# Refining a minibinder against Siphovirus Gp157

The binder covers a largely helical surface of Siphovirus Gp157, from Fusobacteriaceae, where exposed hydrophobic side chains lie among polar and acidic ones. The starting design, an 89-residue minibinder, meets this surface mainly with its third and fourth helices.

Target sequence (possibly one domain of the protein): MKAYEIMNGMIDTLDIFLESEQNEGDKENYEFVMEFLKEELQSKSSNIIKYIRNVSLEVEVLSQEEDRLEKLRKQKEKKVNSLKKYLTDILLNLDKNKIETELGNLGLRKSVSVAIDNLDLIPKKYIQKKIELVPDKRLLSEILKQGKNIKGVHLENKYSLQIR

Starting binder: SSLRRREKRRLLVLIDRLEREAKAARPGDVGPVKSALADVVSALRDYGVPALDSLRAVAQYMLDTPPDEFDARQAEKLAQHLRKRVRKQ

Folding the sequences together gives this model.
């Protein structure tokens, strides 16, 4: 029995009582059935809580393994980059642009790029400004909670599940 | 409709058995409790007691519960409450 179905049973139980004669017997039956449904809801929710907690522990273990593998990957990337730099220096010292091997060819590619020496000396016509507009949510929340209206924003109710 | 005197006596006997079996139940051995519960459900259905229909629905729910999820404590509480209601019929 899913928790959703138990909650529907609570609604139905209330409806049955409201449509009854509401004598003492009807009230006693309503209270008994409602308490039974509340207890079932707690029992079924407890099993779901256990499952959620178990999967959450698996997520944490996987996250730790991801961190370990990321560190290893970054270490290997640094080694590849260091080897490439070493070979670049060798080719430059030998005044060679290409070396052929059985597994492939090593070569240098020349490119031209802009080097910035001092940003402050660059004429303003070559400078771009980037402006980012970010709402001050903390201030907006403070003002909106006072009951004031601000165009373009509103307070909304959000709900999140908490398991302790 | 109301219970006839014979039907009331029979139902109380079945309820007493349900409570006894529920108190004696052990984990993994709920067959006797479920058998007693089934007899109560059948009698409630046969005698046609509208005032007890919500309690019969709870009993049917418990009966439909798999044996490894069956809660004999709840069956005991149902028997105690149902006896109270039947005596007032």
């Amino acid at each position: 029995m899913k928790a959703y179905e138990i909650m529907n049973g609570m609604i139905d139980t209330l409806d049955i009582f409201l449509e009854s004669e509401q004598n003492e017997g009807d009230k006693e039956n309503y209270e008994f059935v409602m308490e039974f449904l509340k207890e079932e809801l707690q029992s079924k929710s407890s099993n779901i809580i256990k499952y959620i907690r178990n999967v959450s522990l698996e997520v944490e273990v996987l996250s730790q393994e991801e961190d370990r593998l990321e560190k290893l990957r970054k270490q290997k990337e640094k080694k590849v980059n260091s080897l490439k730099k070493y070979l670049t220096d060798i080719l430059l010292n030998l005044d060679k642009n290409k070396i052929e091997t059985e597994l492939g060819n090593l070569g240098l590619r020349k490119s031209v790029s802009v080097a910035i020496d001092n940003l402050d000396l660059i004429p303003k016509k070559y400078i771009q400004k980037k402006i980012e507009l970010v709402p001050d949510k903390r201030l907006l929340s403070e003002i909106l909670k006072q009951g004031k209206n601000i165009k373009g924003v509103h307070l909304e109710n959000k709900y999140s599940l908490q398991i302790r | 409709s109301s219970l006839r005197r014979r039907e009331k006596r029979r139902l109380l006997v079945l309820i007493d058995r349900l409570e006894r079996e529920a108190k004696a139940a052990r984990p993994g051995d709920v067959g006797p409790v479920k058998s007693a519960l089934a007899d109560v459900v059948s009698a409630l259905r046969d005698y046609g007691v509208p005032a007890l229909d919500s309690l019969r629905a709870v009993a049917q729910y418990m009966l439909d519960t798999p044996p490894d999820e069956f809660d004999a404590r709840q069956a005991e509480k149902l028997a105690q409450h149902l006896r109270k209601r039947v005596r007032k019929q």

All structures and outcomes here are computed, and none comes from an experiment. Each design makes one swap in the reference, the best binder so far, and is compared with it.

## 1. Position 55

The first swap is L to Q at position 55, in helix 3, where the leucine rests against the target's N29 and F32.

The result is a predicted loss, so the starting binder remains the reference. The variant has no reliable pose from which to read contacts. A polar amide is probably a poor substitute for leucine beside an aromatic ring.

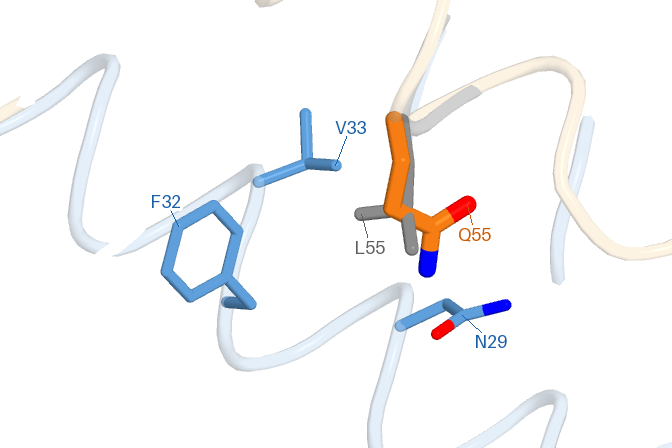
L to Q at position 55, overlaid on the earlier design's pose, with the old side chain gray, the new one orange and target residues N29, F32 and V33 blue. Throughout, dashed lines are the polar contacts of just the one model drawn; only those that persist from model to model count as bonds in the text.

## 2. Position 58

Next comes V to M at position 58, also in helix 3. The valine touches the target's V33 and F36.

This brings a predicted gain and becomes the reference. Methionine keeps those contacts and adds F32, while the binder's S54 now meets the target's I16. A longer, flexible side chain seems to fill this hydrophobic patch more completely.

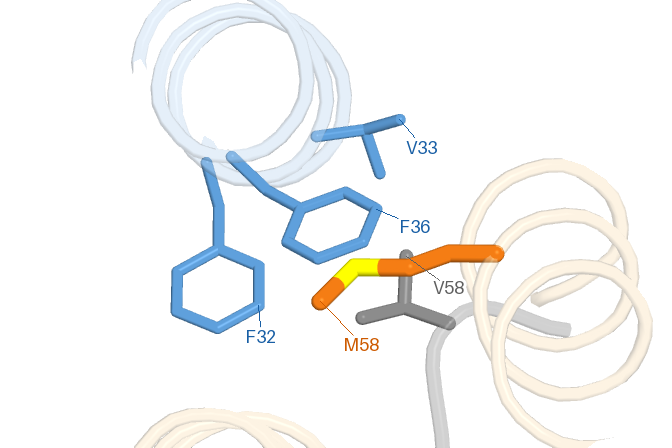
V to M at position 58, with target residues F32, V33 and F36.

## 3. Position 51

This design swaps A to L at position 51, a loop residue whose backbone hydrogen-bonds to the target's N29.

A predicted loss follows, and alanine stays. The backbone bond survives, but the leucine side chain finds no partner. Other contacts shift: the binder's A57 and Y61 gain packing, while S54 leaves the target's I16, and H81 and K84 leave its E28. The added bulk may nudge the binder into a poorer fit.

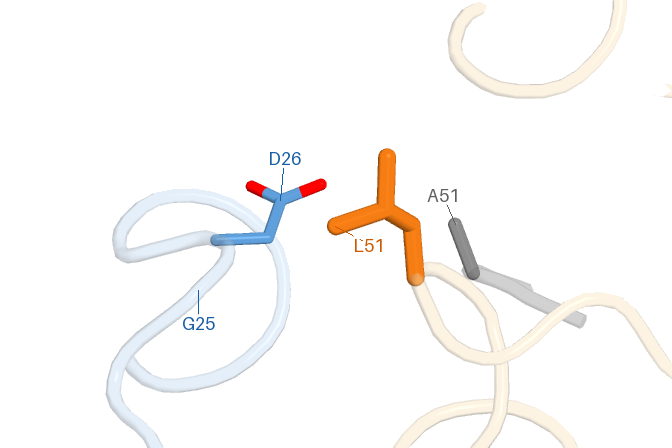
A to L at position 51, with target residues G25 and D26.

## 4. Position 81

In helix 4, the swap is H to F at position 81. The histidine lies against the target's E28 and F32 and hydrogen-bonds to N29.

Predicted binding is about the same, and the reference stands. Phenylalanine touches the same residues without the hydrogen bond, and the binder's K77 slips off F32. Ring packing may make up for the missing polar contact.

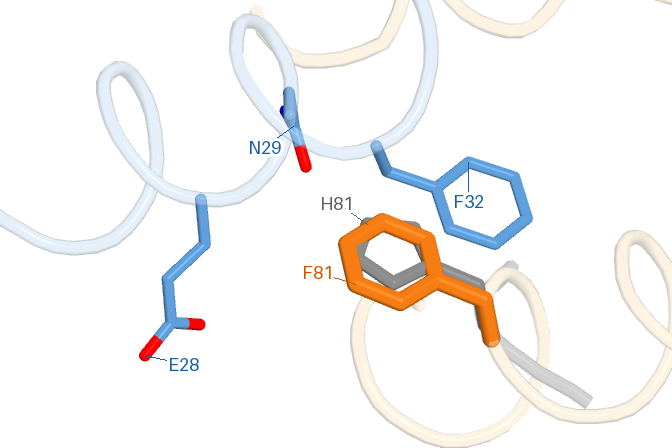
H to F at position 81, with target residues E28, N29 and F32.

## 5. Position 54

Back in helix 3, the swap is S to N at position 54, where the serine touches the target's I16.

The design earns a predicted gain and is carried forward. Asparagine keeps I16, packs against the target's T13 and hydrogen-bonds to its backbone. The binder's Y61 picks up the target's M1 and L37, and its E69 bonds to the M1 backbone, although L55 loses F32. The amide probably reaches a partner too distant for serine.

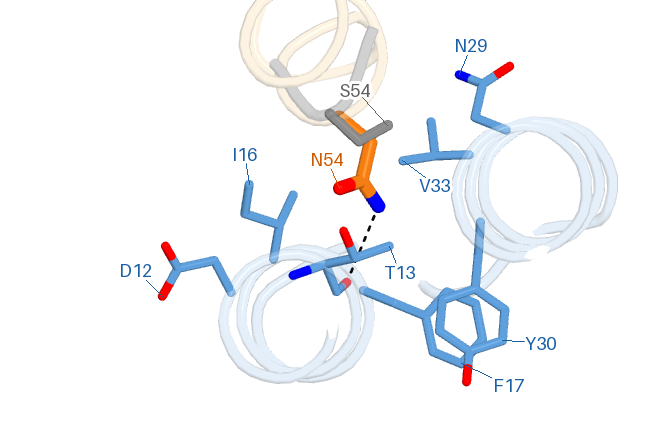
S to N at position 54, with target residues including T13, I16 and V33.

## 6. Position 62

Here the swap is M to T at position 62, a helix 3 residue that leans on the target's F36.

With a predicted loss, the swap is dropped. Threonine only grazes F36, and the binder's Y61 loses its packing and hydrogen bond with the target's E40. The short, partly polar side chain likely leaves the ring too exposed.

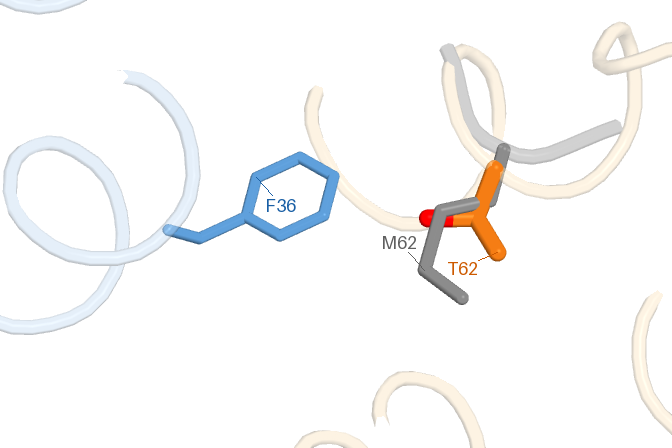
M to T at position 62, with target residue F36.

## 7. Position 74

This design tries Q to H at position 74, in helix 4. The glutamine contacts the target's F36 and hydrogen-bonds to E39.

The prediction is essentially unchanged, so glutamine stays. Histidine makes the same contacts, and the binder's L55 regains F32. Either side chain appears able to lie against a ring while donating a hydrogen bond.

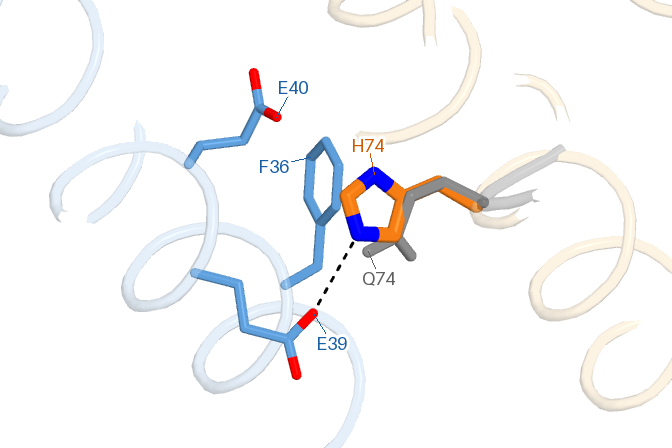
Q to H at position 74, with target residues F36, E39 and E40.

## 8. Position 55

The swap is L to R at position 55. In the current reference, the leucine touches the target's N29.

The predicted loss is large, and leucine is kept. As with glutamine, no dependable pose emerges. Together, these designs suggest that the position needs a nonpolar side chain, perhaps to support the binder's own helix packing as well as the interface.

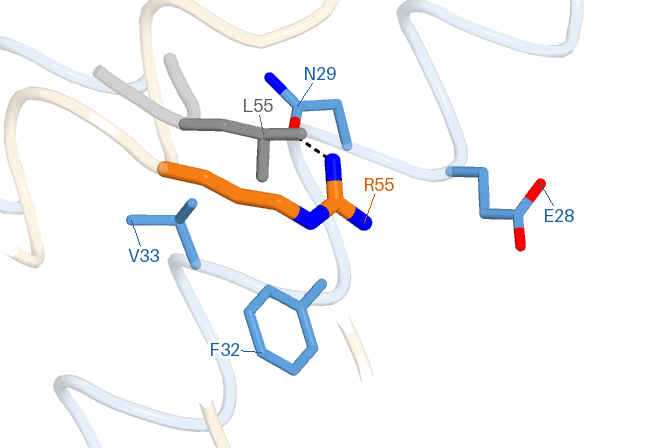
L to R at position 55, with target residues E28, N29, F32 and V33.

## 9. Position 57

Now the swap is A to F at position 57, in helix 3, where the alanine just brushes the target's I16.

A predicted gain makes this the new reference. The ring spreads over the target's G9, D12, T13, I16 and V33. The binder's N54 adds another hydrogen bond to T13 and reaches V33, though Y61 loses its bond to E40. Since glycine has no side chain, G9 plausibly leaves a hollow that suits a flat ring.

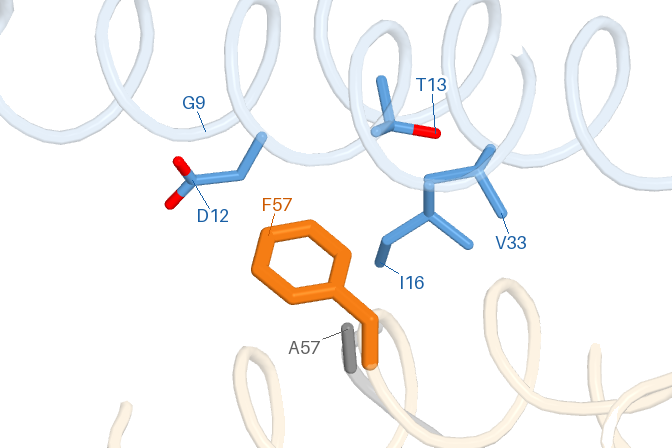
A to F at position 57, with target residues G9, D12, T13, I16 and V33.

## 10. Position 54

This design swaps N to S at position 54, restoring the starting residue. The asparagine hydrogen-bonds to the backbone and side chain of the target's T13, and packs against T13, I16 and V33.

The reversal gives a predicted loss, so asparagine stays. Serine only skims the surface and forms neither bond, and the binder's F57 loses T13 and V33. Asparagine seems both to anchor itself and to help seat the nearby ring.

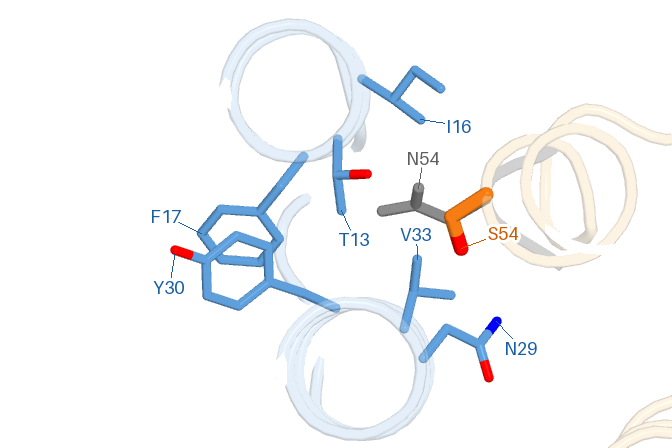
N to S at position 54, with target residues including T13, I16 and V33.

## 11. Position 85

Near the end of helix 4, the swap is R to T at position 85. The arginine lies against the target's G25 and N29 and hydrogen-bonds to N29.

Predicted binding holds roughly steady, and arginine is retained. Threonine keeps a hydrogen bond but gives up the packing, while the binder's K88 forms a salt bridge with the target's E28. That bridge may offset what is lost.

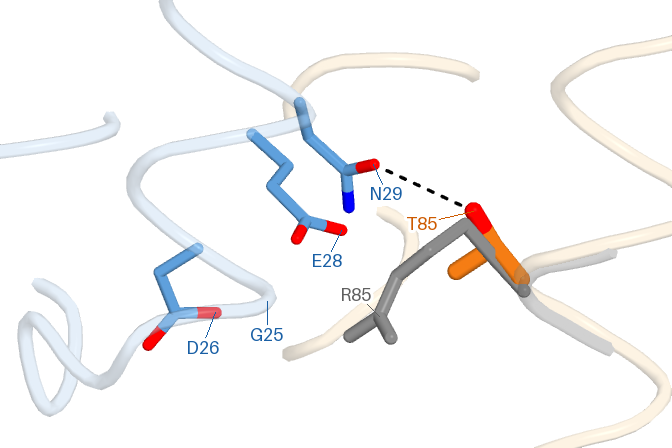
R to T at position 85, with target residues G25, D26, E28 and N29.

## 12. Position 58

The swap is M to V at position 58, another return to a starting residue. The methionine spans the target's F32, V33 and F36.

A large predicted loss leaves the reference in place. Valine cannot reach F32, the binder's N54 loses its hydrogen bonds to T13, and F57 leaves D12. New packing by the binder's L55 and Y61 does not compensate. Methionine may set how this whole stretch of helix 3 sits on the target.

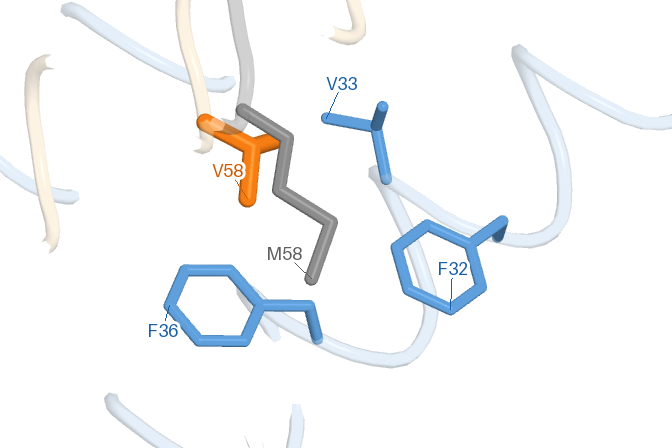
M to V at position 58, with target residues F32, V33 and F36.

## 13. Position 62

This design makes the swap M to L at position 62, where the methionine rests on the target's F36.

There is no clear predicted change, and methionine stays. Leucine also covers F36, though the binder's R85 loses its bond to N29. Set beside threonine, this suggests that nonpolar reach matters more here than exact shape.

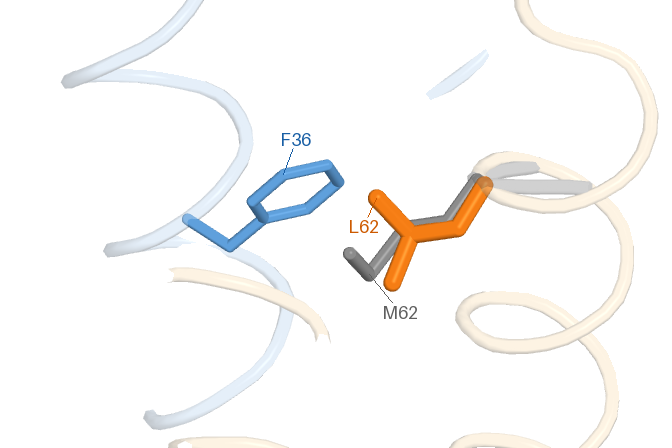
M to L at position 62, with target residue F36.

## 14. Position 78

In helix 4, the swap is L to K at position 78. The leucine sits against the target's F32.

The design is set aside with a large predicted loss. Lysine touches both F32 and F36, but the binder's Y61 and E69 lose the target's M1, and Q74 loses F36. Burying a charge among hydrophobic residues is probably costly, even when the side chain touches more of them.

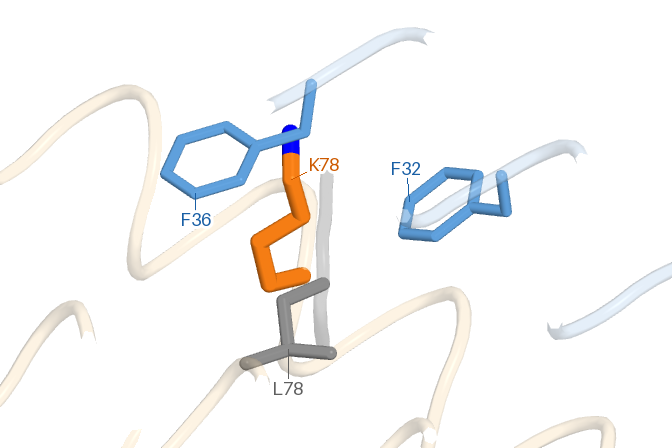
L to K at position 78, with target residues F32 and F36.

## 15. Position 58

Here the swap is M to E at position 58, replacing the side chain that covers the target's F32, V33 and F36.

The outcome is a predicted loss, and methionine is kept. Glutamate reaches the same residues, and only the distant bond from the binder's R85 to N29 disappears, so the contacts explain little. The likely cost is stripping water from a carboxylate. With valine too short and glutamate charged, the site appears to need both length and nonpolar character.

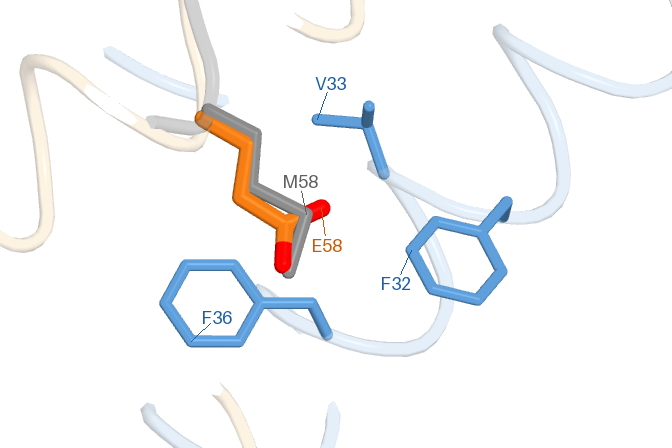
M to E at position 58, with target residues F32, V33 and F36.

## 16. Position 85

The swap is R to W at position 85, where the arginine touches the target's G25 and hydrogen-bonds to N29.

The prediction comes out about level, leaving the reference as it is. Tryptophan hardly meets N29, while the binder's K88 again pairs with E28 and its E69 gains a backbone hydrogen bond with the target's K44. Such different side chains faring alike suggests that this position contributes little.

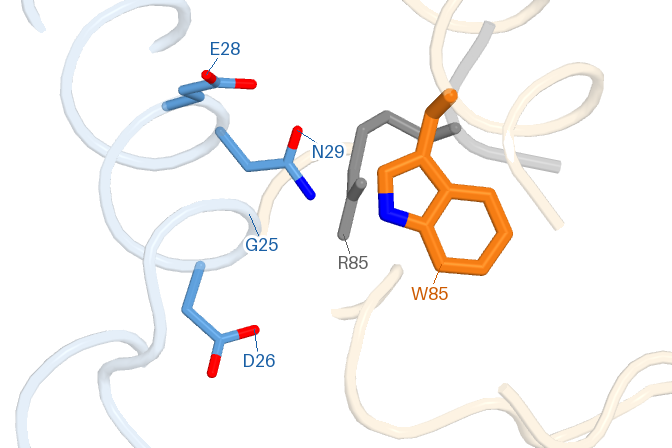
R to W at position 85, with target residues G25, D26, E28 and N29.

## 17. Position 61

This design swaps Y to H at position 61, in helix 3. The tyrosine lies against the target's M1, F36 and L37.

The swap yields a predicted gain and is adopted. Histidine keeps that packing and adds contact and a hydrogen bond with the target's E40, while the binder's R85 loses its bond to N29. The smaller ring may place its donor better for the glutamate.

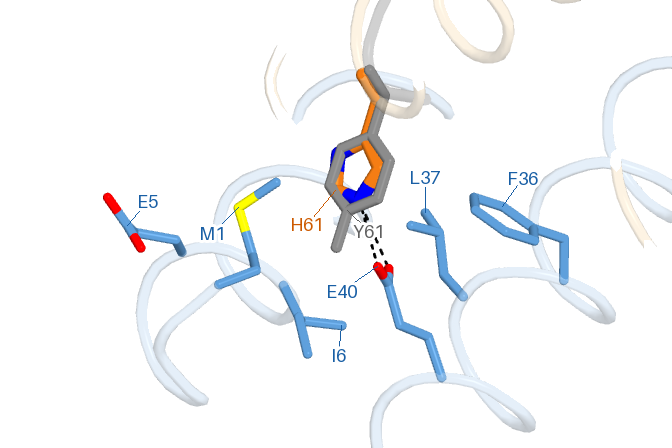
Y to H at position 61, with target residues including M1, F36, L37 and E40.

## What this target wants from a binder

Design 17 is the best overall, with a confidently modelled interface and a large predicted gain over the start. It carries N54, F57, M58 and H61, all in helix 3.

Final binder: SSLRRREKRRLLVLIDRLEREAKAARPGDVGPVKSALADVVSALRDYGVPALDNLRFMAQHMLDTPPDEFDARQAEKLAQHLRKRVRKQ

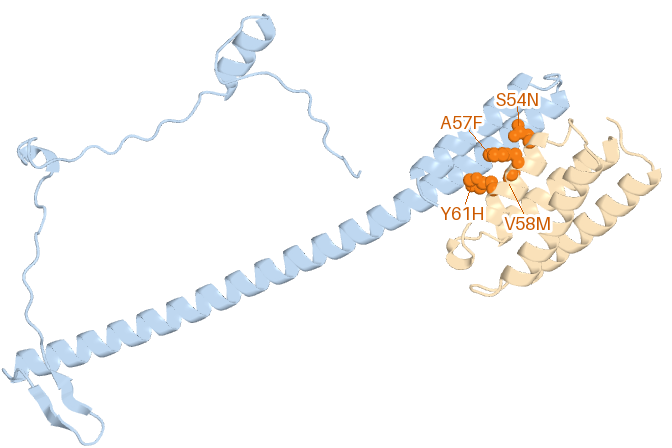
The final complex, with the target pale blue, the binder pale orange and the side chains that differ from the start as orange spheres.

The predictions favor nonpolar cover for the target's F32, V33 and F36: a long methionine at binder position 58, methionine or leucine at 62, and leucine at 78, with leucine also kept nearby at 55. On the neighbouring surface, they favor an aromatic ring at 57 over the target's G9 and I16, and asparagine at 54 to hydrogen-bond with T13. At 61, they favor histidine, which combines packing with a bond to the target's E40.

Binder positions 74, 81 and 85 tolerate the swaps tried, without predicted benefit. The predictions argue against polar or charged residues at 55, charge at 58 or 78, shorter side chains at 54, 58 or 62, and leucine's extra bulk at 51.